Engineer: The target is a lipolytic protein from Bifidobacterium, and its site spans loops, strands and a helix.

Target sequence: MLIFPKHSRIVFVGDSITDAGRDRTAFPGGWGYGNGYVNALHNLLTAVYPDRALCTINSGVSGNDIVEMAERWQRDVIDLNPDYVSVMIGVNDAWRYFDGPLWQARLNTVDEFECIYDDLLDRTRREAPNLKGLIVMRPFMFEPNPADQMRAKIEEFAAASRRVAERHDAIFVDTQAAVDHWLTQLHGCLASQDRVHPYERGAMIIARSWCQSVGFDWNRTDFDD

Starting minibinder, 89 residues: MAITKEDLLKALEKLYKEYKKAVKKGEFKTSKIDEFLEELKEELKKIPDDEVINDHFSVIKKIAKRKKKDEDDLAIMGQLLEHILIELK

This is the structural model for those sequences.
Amino acid sequence: MLIFPKHSRIVFVGDSITDAGRDRTAFPGGWGYGNGYVNALHNLLTAVYPDRALCTINSGVSGNDIVEMAERWQRDVIDLNPDYVSVMIGVNDAWRYFDGPLWQARLNTVDEFECIYDDLLDRTRREAPNLKGLIVMRPFMFEPNPADQMRAKIEEFAAASRRVAERHDAIFVDTQAAVDHWLTQLHGCLASQDRVHPYERGAMIIARSWCQSVGFDWNRTDFDD
Amino acid sequence: MAITKEDLLKALEKLYKEYKKAVKKGEFKTSKIDEFLEELKEELKKIPDDEVINDHFSVIKKIAKRKKKDEDDLAIMGQLLEHILIELK
Repeated sequence: MLIFPKHSRIVFVGDSITDAGRDRTAFPGGWGYGNGYVNALHNLLTAVYPDRALCTINSGVSGNDIVEMAERWQRDVIDLNPDYVSVMIGVNDAWRYFDGPLWQARLNTVDEFECIYDDLLDRTRREAPNLKGLIVMRPFMFEPNPADQMRAKIEEFAAASRRVAERHDAIFVDTQAAVDHWLTQLHGCLASQDRVHPYERGAMIIARSWCQSVGFDWNRTDFDD
Repeated sequence: MAITKEDLLKALEKLYKEYKKAVKKGEFKTSKIDEFLEELKEELKKIPDDEVINDHFSVIKKIAKRKKKDEDDLAIMGQLLEHILIELK
């Protein structure tokens, strides 16, 4: 059973994978939700659950690591009066270790990432009066080899994300498990050019994983009384 | 006679377009935000009062009161306007 009550406001926050090229000038819908998993979810929830009139909001910002996301948390999460917050963050925290020898602005440690993440979720429970739940999405990579250096680094931040989710009794969306399962059948180049940013095909894999974690019913035929 | 969803959508698109032009020129004034909100409020009066629509509009008003706004603020307001339309039955 879908966990979201009628009229729930669901705020999606994260980086470029959440932002997904959303057109800040579009009205209504369409490209205003980008071409990623948030747009897919907006369409799926509206198509299957029109009677629940769910309010999805895309607050993703390209390039964010957890520090940059935290700096805008009041504006882009708390002020939106959410019933649910769905967070996906960590790929850029990991990627900074591989961007080049001159990237010295900031390398977030896994411990710093976990601490900031924990503080953000704790703050959300205190300051968002209508909050009913938290959803934490595992940062992922379209790379089947777990010994790949970048994949292994992402797994450190993914483990921290899982610990934070457990500590806050959040729903954990295991995006990487869905990605890995899919990669047993098709080459990753069909889902993403750079193993990080999905095409629409890859975005649907992520959206499906989210749906499974929140009780989405693909076979729904009747609306609620 | 109540207005249609299409009539409301057209009115909101026009208001949003005018608001967006002011923001892009960098000559944005708080009076343009106030004009947008007043016109939106007047259009919403043409339908029966609705607690959920009022809640979406309250978030739009909160964003509109920010001292400095940018394209991300406008985008969120646009997403909320879509959800006001979804509540129109």

Analyst: Every structure and outcome here is a model's prediction, not an experimental result. Substituted positions are the binder's, and the residues they touch are the target's. Each mutant is built on the baseline, the best design so far.

Engineer: Is H to D at position 56 favourable for binding?

Analyst: H56, in helix 3, hydrogen-bonds to target R9 and rests against C55. The substitution is predicted to be highly favourable and becomes the baseline. D56 forms a salt bridge with R9, whose positive charge probably suits a carboxylate better than a mostly neutral histidine.

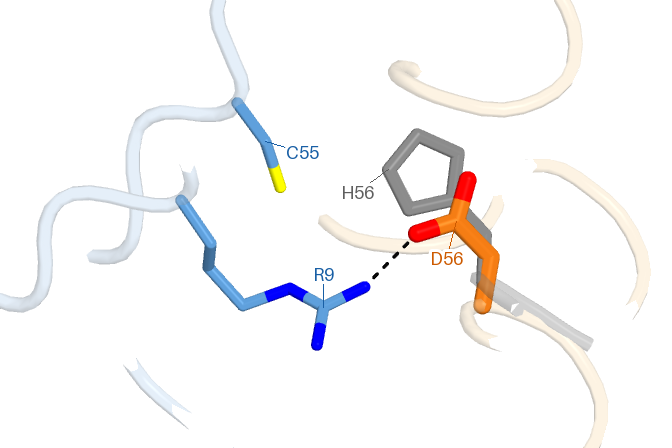
H to D at position 56 near R9 and C55, with the old side chain gray, the new orange and target residues blue. Here and below, any dashes link polar atoms that lie close in one sampled model; the text follows the consensus of the predictions, so the two can differ.

Engineer: Suppose we introduce Y to F at position 16, D to T at 55, E to P at 71 and H to Q at 83. What happens?

Analyst: Y16 touches target F27, D55 pairs with R9 and N81, E71 meets R24, and H83 contacts A53 and C55. Predicted binding weakens greatly. P71 and Q83 keep their partners, so losing the F27 contact and the R9 salt bridge may be responsible.

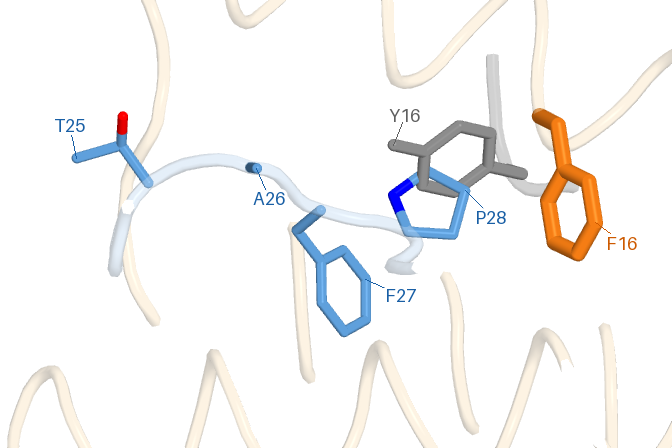
Y to F at position 16, near target F27 and P28.

Engineer: Rank K to R at position 62, L to I at 81, E to F at 82 and H to Q at 83 against the baseline.

Analyst: K62 touches target D79, L81 meets F27, E82 hydrogen-bonds to G29 and H42, and H83 contacts A53 and C55. The mutant is predicted to bind more strongly and is carried forward. R62 hydrogen-bonds to D79's backbone and N81, and F82 lies against F27, P28 and G29. Either gain could outweigh I81 losing contact. Q83 keeps the same partners.

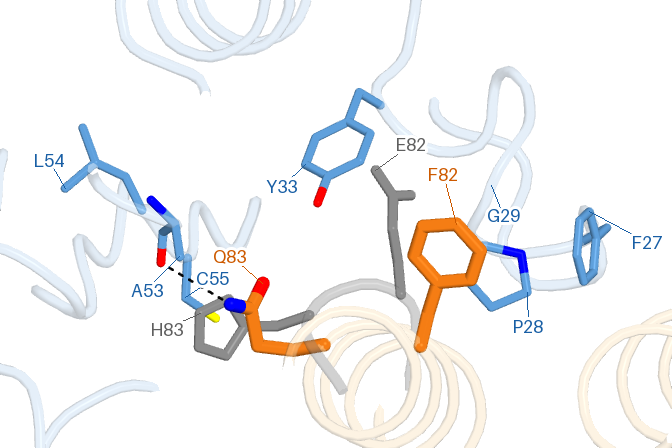
E to F at position 82 and H to Q at 83, near target F27, P28, A53 and C55.

Engineer: Would E to R at position 13, R to E at 66, E to K at 71 and L to V at 80 change binding?

Analyst: E13 touches target F27, R66 bonds to D79 and R75's backbone, E71 meets R24, and L80 contacts R9 and I57. Computed binding is far weaker, with no reliable placement of the binder. Reversing the charge beside target D79 is one possible cause.

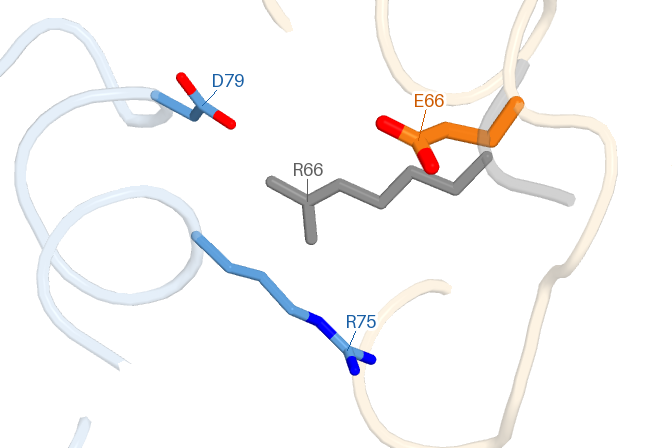
R to E at position 66, near target R75 and D79.

Engineer: Is binding lost with Q to R at position 79?

Analyst: Q79, in helix 4, rests against target Y33. Predicted binding declines, although R79 hydrogen-bonds to Y33 and touches P28 and C55. Binder L12 and E13 lose their loop contacts, suggesting the longer side chain disturbs the fit.

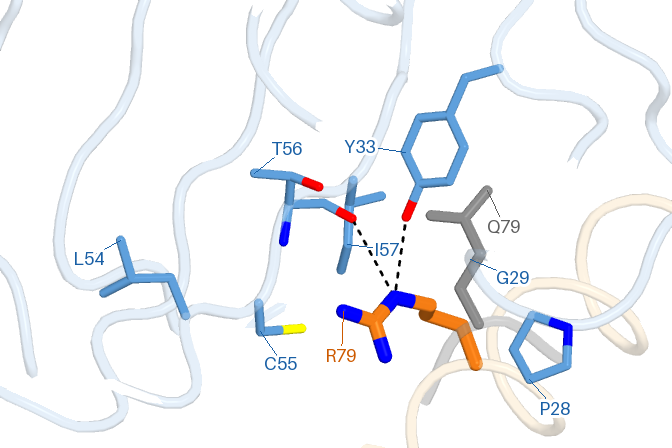
Q to R at position 79, near target P28, Y33 and C55.

Engineer: Is it favourable to combine D to N at position 50, N to D at 54, D to N at 72 and E to D at 87?

Analyst: Positions 50 and 54 lack steady contacts, D72 salt-bridges target R22 and R24 near acidic D76, and E87 grazes H7. The prediction is favourable, making this the baseline. N72 hydrogen-bonds to R22 and, backbone to backbone, R24, while D87 hydrogen-bonds to H7. These bonds and reduced repulsion from D76 may contribute.

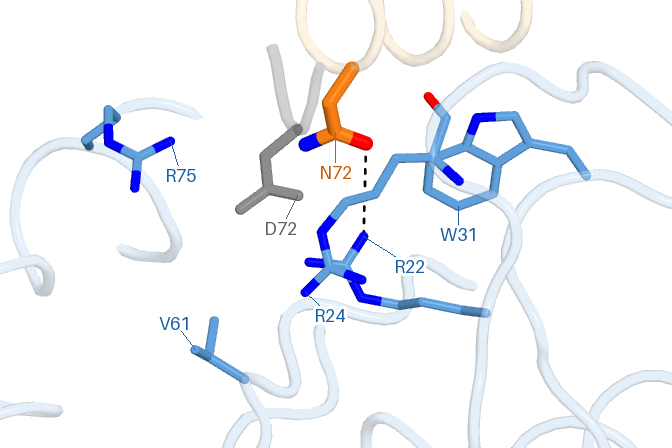
D to N at position 72, near target R22 and R24.

Engineer: Suppose we make K to H at position 20, R to K at 66, Q to S at 79 and D to N at 87. What follows?

Analyst: K20 touches target F27, R66 holds R75 and D79, Q79 now bonds to Y33 and T56, and D87 to H7. Binding is expected to weaken sharply. No dependable arrangement emerges, so contacts cannot explain why.

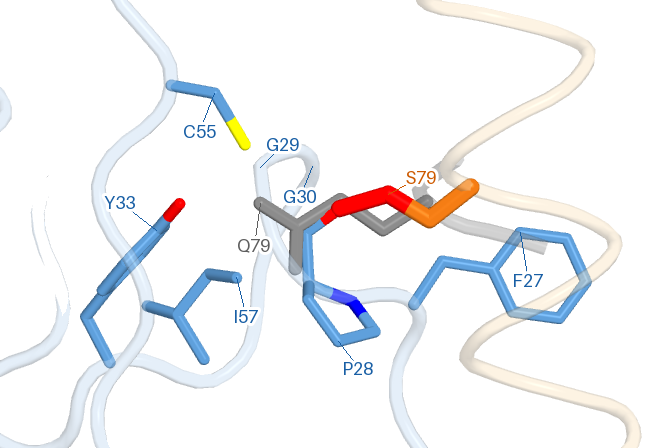
Q to S at position 79, near target Y33, C55 and I57.

Engineer: Which binds more strongly, V to L at position 52 or the baseline?

Analyst: V52, in helix 3, sits against target H7. The baseline is predicted to be far stronger. L52 still touches H7, so the contacts don't explain the drop; perhaps the larger side chain fits poorly.

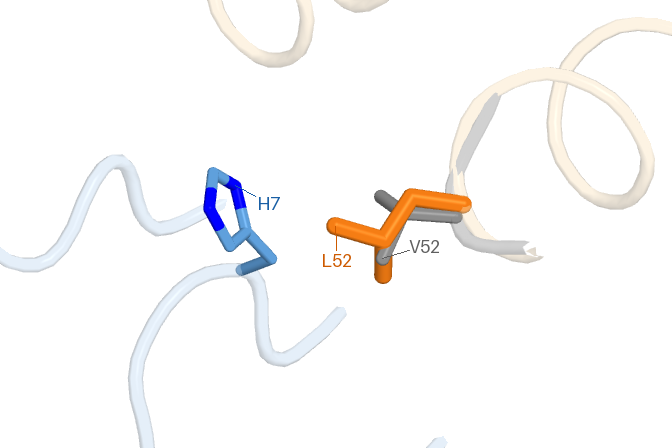
V to L at position 52, beside target H7.

Engineer: Would binding differ with S to D at position 58, L to M at 74, F to R at 82 and I to M at 86?

Analyst: S58 grazes target N81 and L74 brushes F27, while F82 meets P28 and I86 meets A53. Modelled binding is much weaker. D58 loses its contact, both methionines keep theirs, and R82 adds W31. A charge may suit that nonpolar patch poorly.

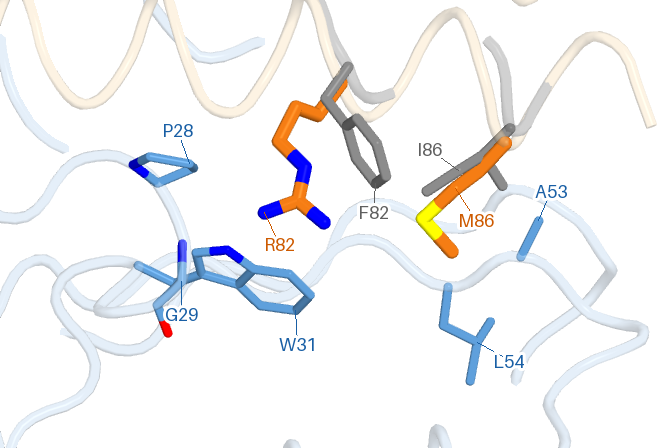
F to R at position 82 and I to M at 86, near target P28, W31 and A53.

Engineer: Is binding lost with Y to W at position 16, K to I at 20, D to G at 55 and A to Q at 75?

Analyst: Y16, K20 and A75 surround target F27, and D55 bonds to R9, N81 and N130. Predicted binding declines steeply. I20 retains F27 and Q75 bonds to the backbone of D23 and A26, but W16 and G55 lose their contacts, which probably costs more.

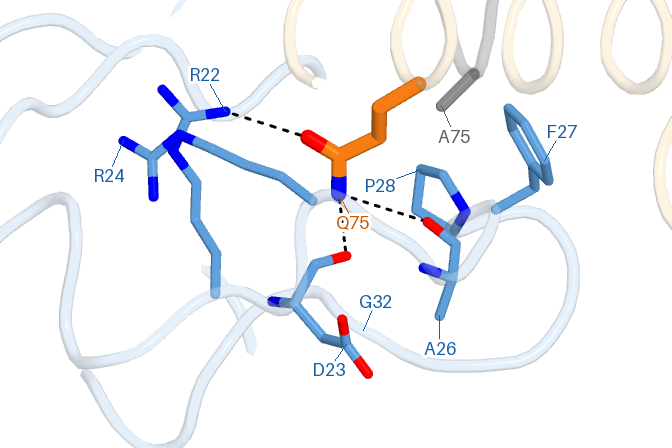
A to Q at position 75, near target D23, R24, A26 and P28.

Engineer: Are Y to R at position 16, A to Y at 75, I to V at 76 and L to M at 80 favourable together?

Analyst: Y16 touches target F27 and P28, and A75 meets T25 and F27. I76 grazes target L80, while binder L80 brushes R9 and C55. The prediction is very unfavourable. Y75 reaches R24 and M80 reaches I57, but positions 16, 20, 23 and 75 all leave F27, a plausible cause.

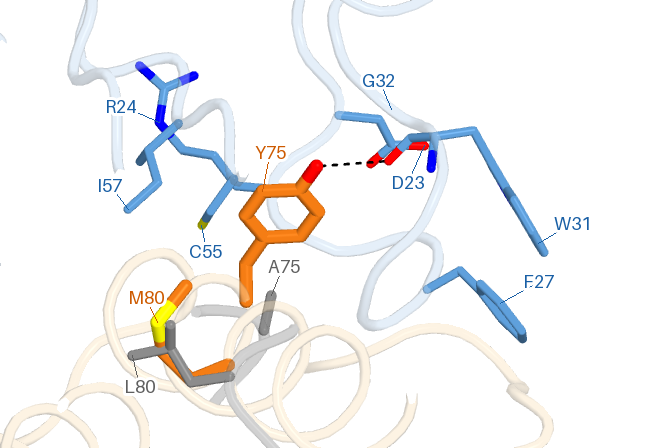
A to Y at position 75 and L to M at 80, near target R24, F27 and I57.

Engineer: Suppose we introduce V to D at position 23, V to N at 52, I to K at 76 and F to E at 82. What happens?

Analyst: In order, these touch target F27, H7, L80 (lightly) and P28. Predicted binding falls substantially. N52 and E82 keep their partners. K76 salt-bridges target D76 but approaches positive R22, and D23 leaves F27; either drawback might matter.

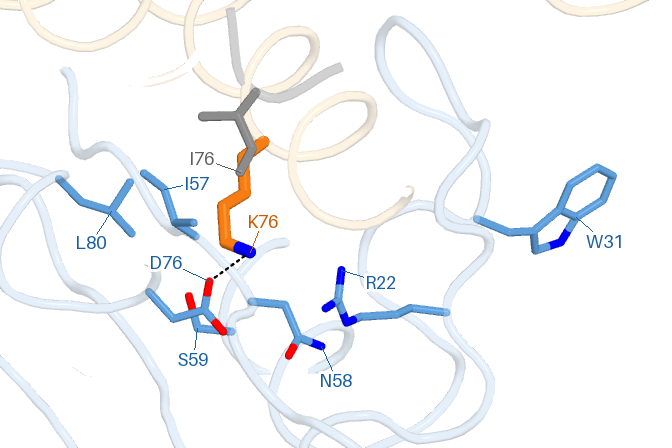
I to K at position 76, near target R22, I57, D76 and L80.

Engineer: Rank D to Y at position 87 against the baseline.

Analyst: D87, late in helix 4, hydrogen-bonds to target H7. The baseline is computed to bind far more strongly. Y87 touches H7 without that bond, and binder N72 and A75 each lose a loop contact. A short hydrogen-bond acceptor seems to fit better.

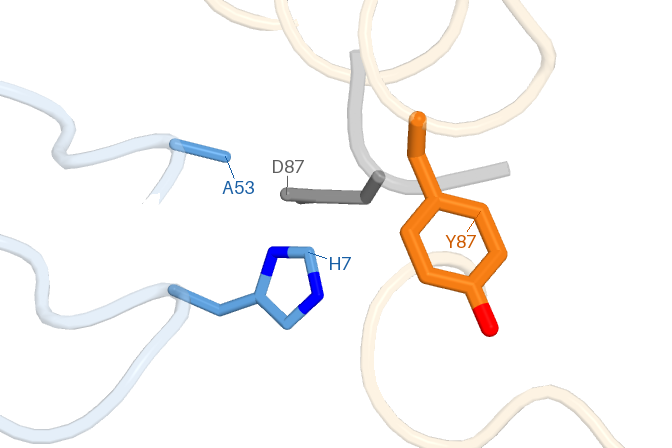
D to Y at position 87, near target H7 and A53.

Engineer: Would D to N at position 55, R to H at 62, Q to L at 79 and F to V at 82 alter binding?

Analyst: D55 bonds to target R9, N81 and N130, R62 to D79 and N81, and Q79 to Y33 and T56, while F82 touches P28. Expected binding is weaker. H62 still bonds to D79, V82 keeps P28, and L79 meets P28 and I57, but N55 only grazes R9 and N130. Losing a salt bridge and hydrogen bonds probably hurts.

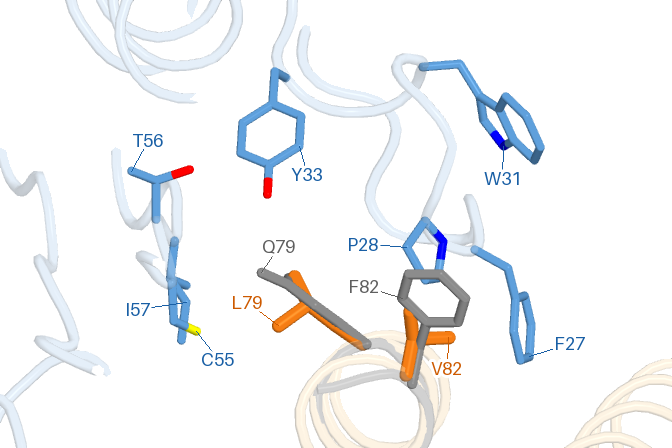
Q to L at position 79 and F to V at 82, near target P28, Y33 and I57.

Engineer: Is binding lost with V to Y at position 52, D to W at 56, E to T at 71 and Q to Y at 83?

Analyst: V52 touches target H7, D56 pairs with R9, E71 meets T25, and Q83 contacts A53 and C55. Predicted binding drops heavily, leaving the binder's placement uncertain. Added bulk and removal of an acidic partner for R9 are plausible causes.

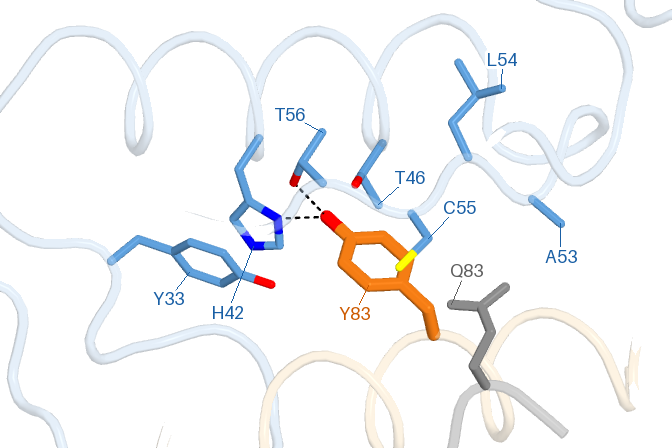
Q to Y at position 83, near target Y33, A53 and C55.

Engineer: Is it favourable to make I to K at position 63, R to Q at 66, E to R at 71 and N to D at 72?

Analyst: I63 brushes target L80, R66 holds R75 and D79, E71 meets T25, and N72 bonds to R22 and R24. The prediction is strongly unfavourable, without a trustworthy complex. Earlier baselines tolerate D72, so suspicion falls on the other substitutions, including removal of the charge facing D79.

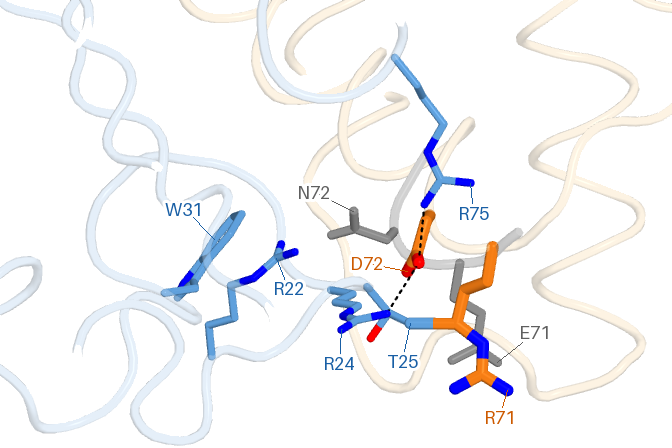
N to D at position 72 and E to R at 71, near target R22, R24 and T25.

Engineer: Suppose we make V to R at position 52, F to Q at 82, Q to F at 83 and D to S at 87. What follows?

Analyst: V52 and D87 contact target H7, F82 meets P28, and Q83 bonds to A53's backbone. Modelled binding weakens greatly, and the binder shifts. R52 salt-bridges target D83 but nears positive R9 and K132. Q82 bonds to H42, F83 touches L54 and C55, and S87 merely grazes H7 and A53. Repulsion and lost packing around F27 and P28 may outweigh the gains.

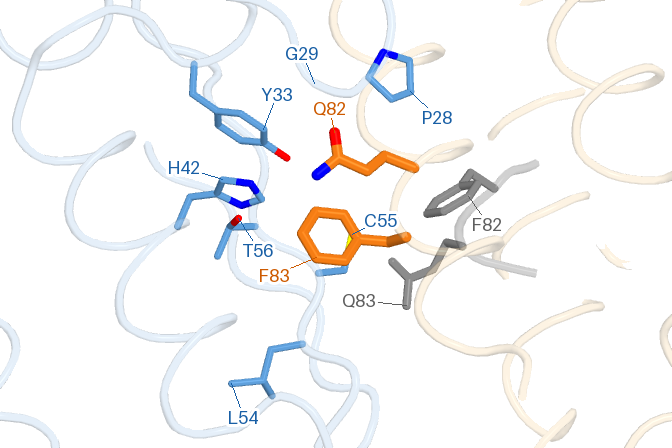
Q to F at position 83 and F to Q at 82, near target P28, H42, L54 and C55.

Engineer: Which design is best overall?

Analyst: The sixth mutant, predicted to bind far better than the start. It carries binder N50, D54, D56, R62, N72, I81, F82, Q83 and D87.

Final sequence: MAITKEDLLKALEKLYKEYKKAVKKGEFKTSKIDEFLEELKEELKKIPDNEVIDDDFSVIKRIAKRKKKDENDLAIMGQLIFQILIDLK

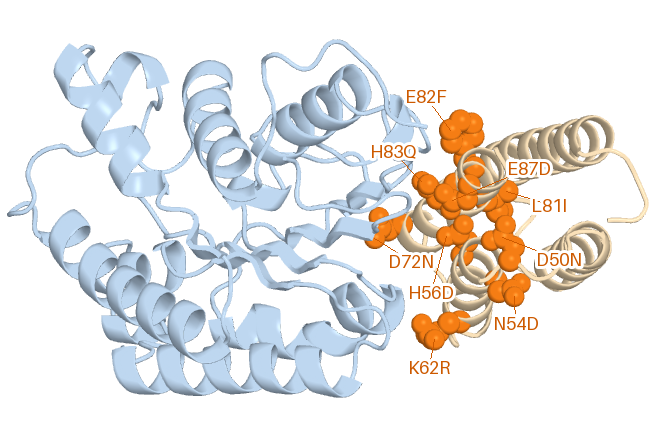
The final complex, with the target pale blue, the binder pale orange and side chains that differ from the start as orange spheres.

Engineer: What does this target want from a binder?

Analyst: The predictions favor aspartates at binder positions 55 and 56 facing target R9, and a compact valine at 52 and an aspartate at 87 beside target H7. At binder position 79, near target Y33, they prefer glutamine to arginine. Single substitutions support the choices at 52, 56, 79 and 87.

Less certainly, combined substitutions favor arginines at 62 and 66 facing target D79, asparagine at 72 by target R22 and R24, and binder Y16 and F82 against the target's F27 and P28 loop. The predictions discourage enlarging 52 or 87, removing the charges paired with target R9 and D79, and trading that loop packing for new bonds elsewhere.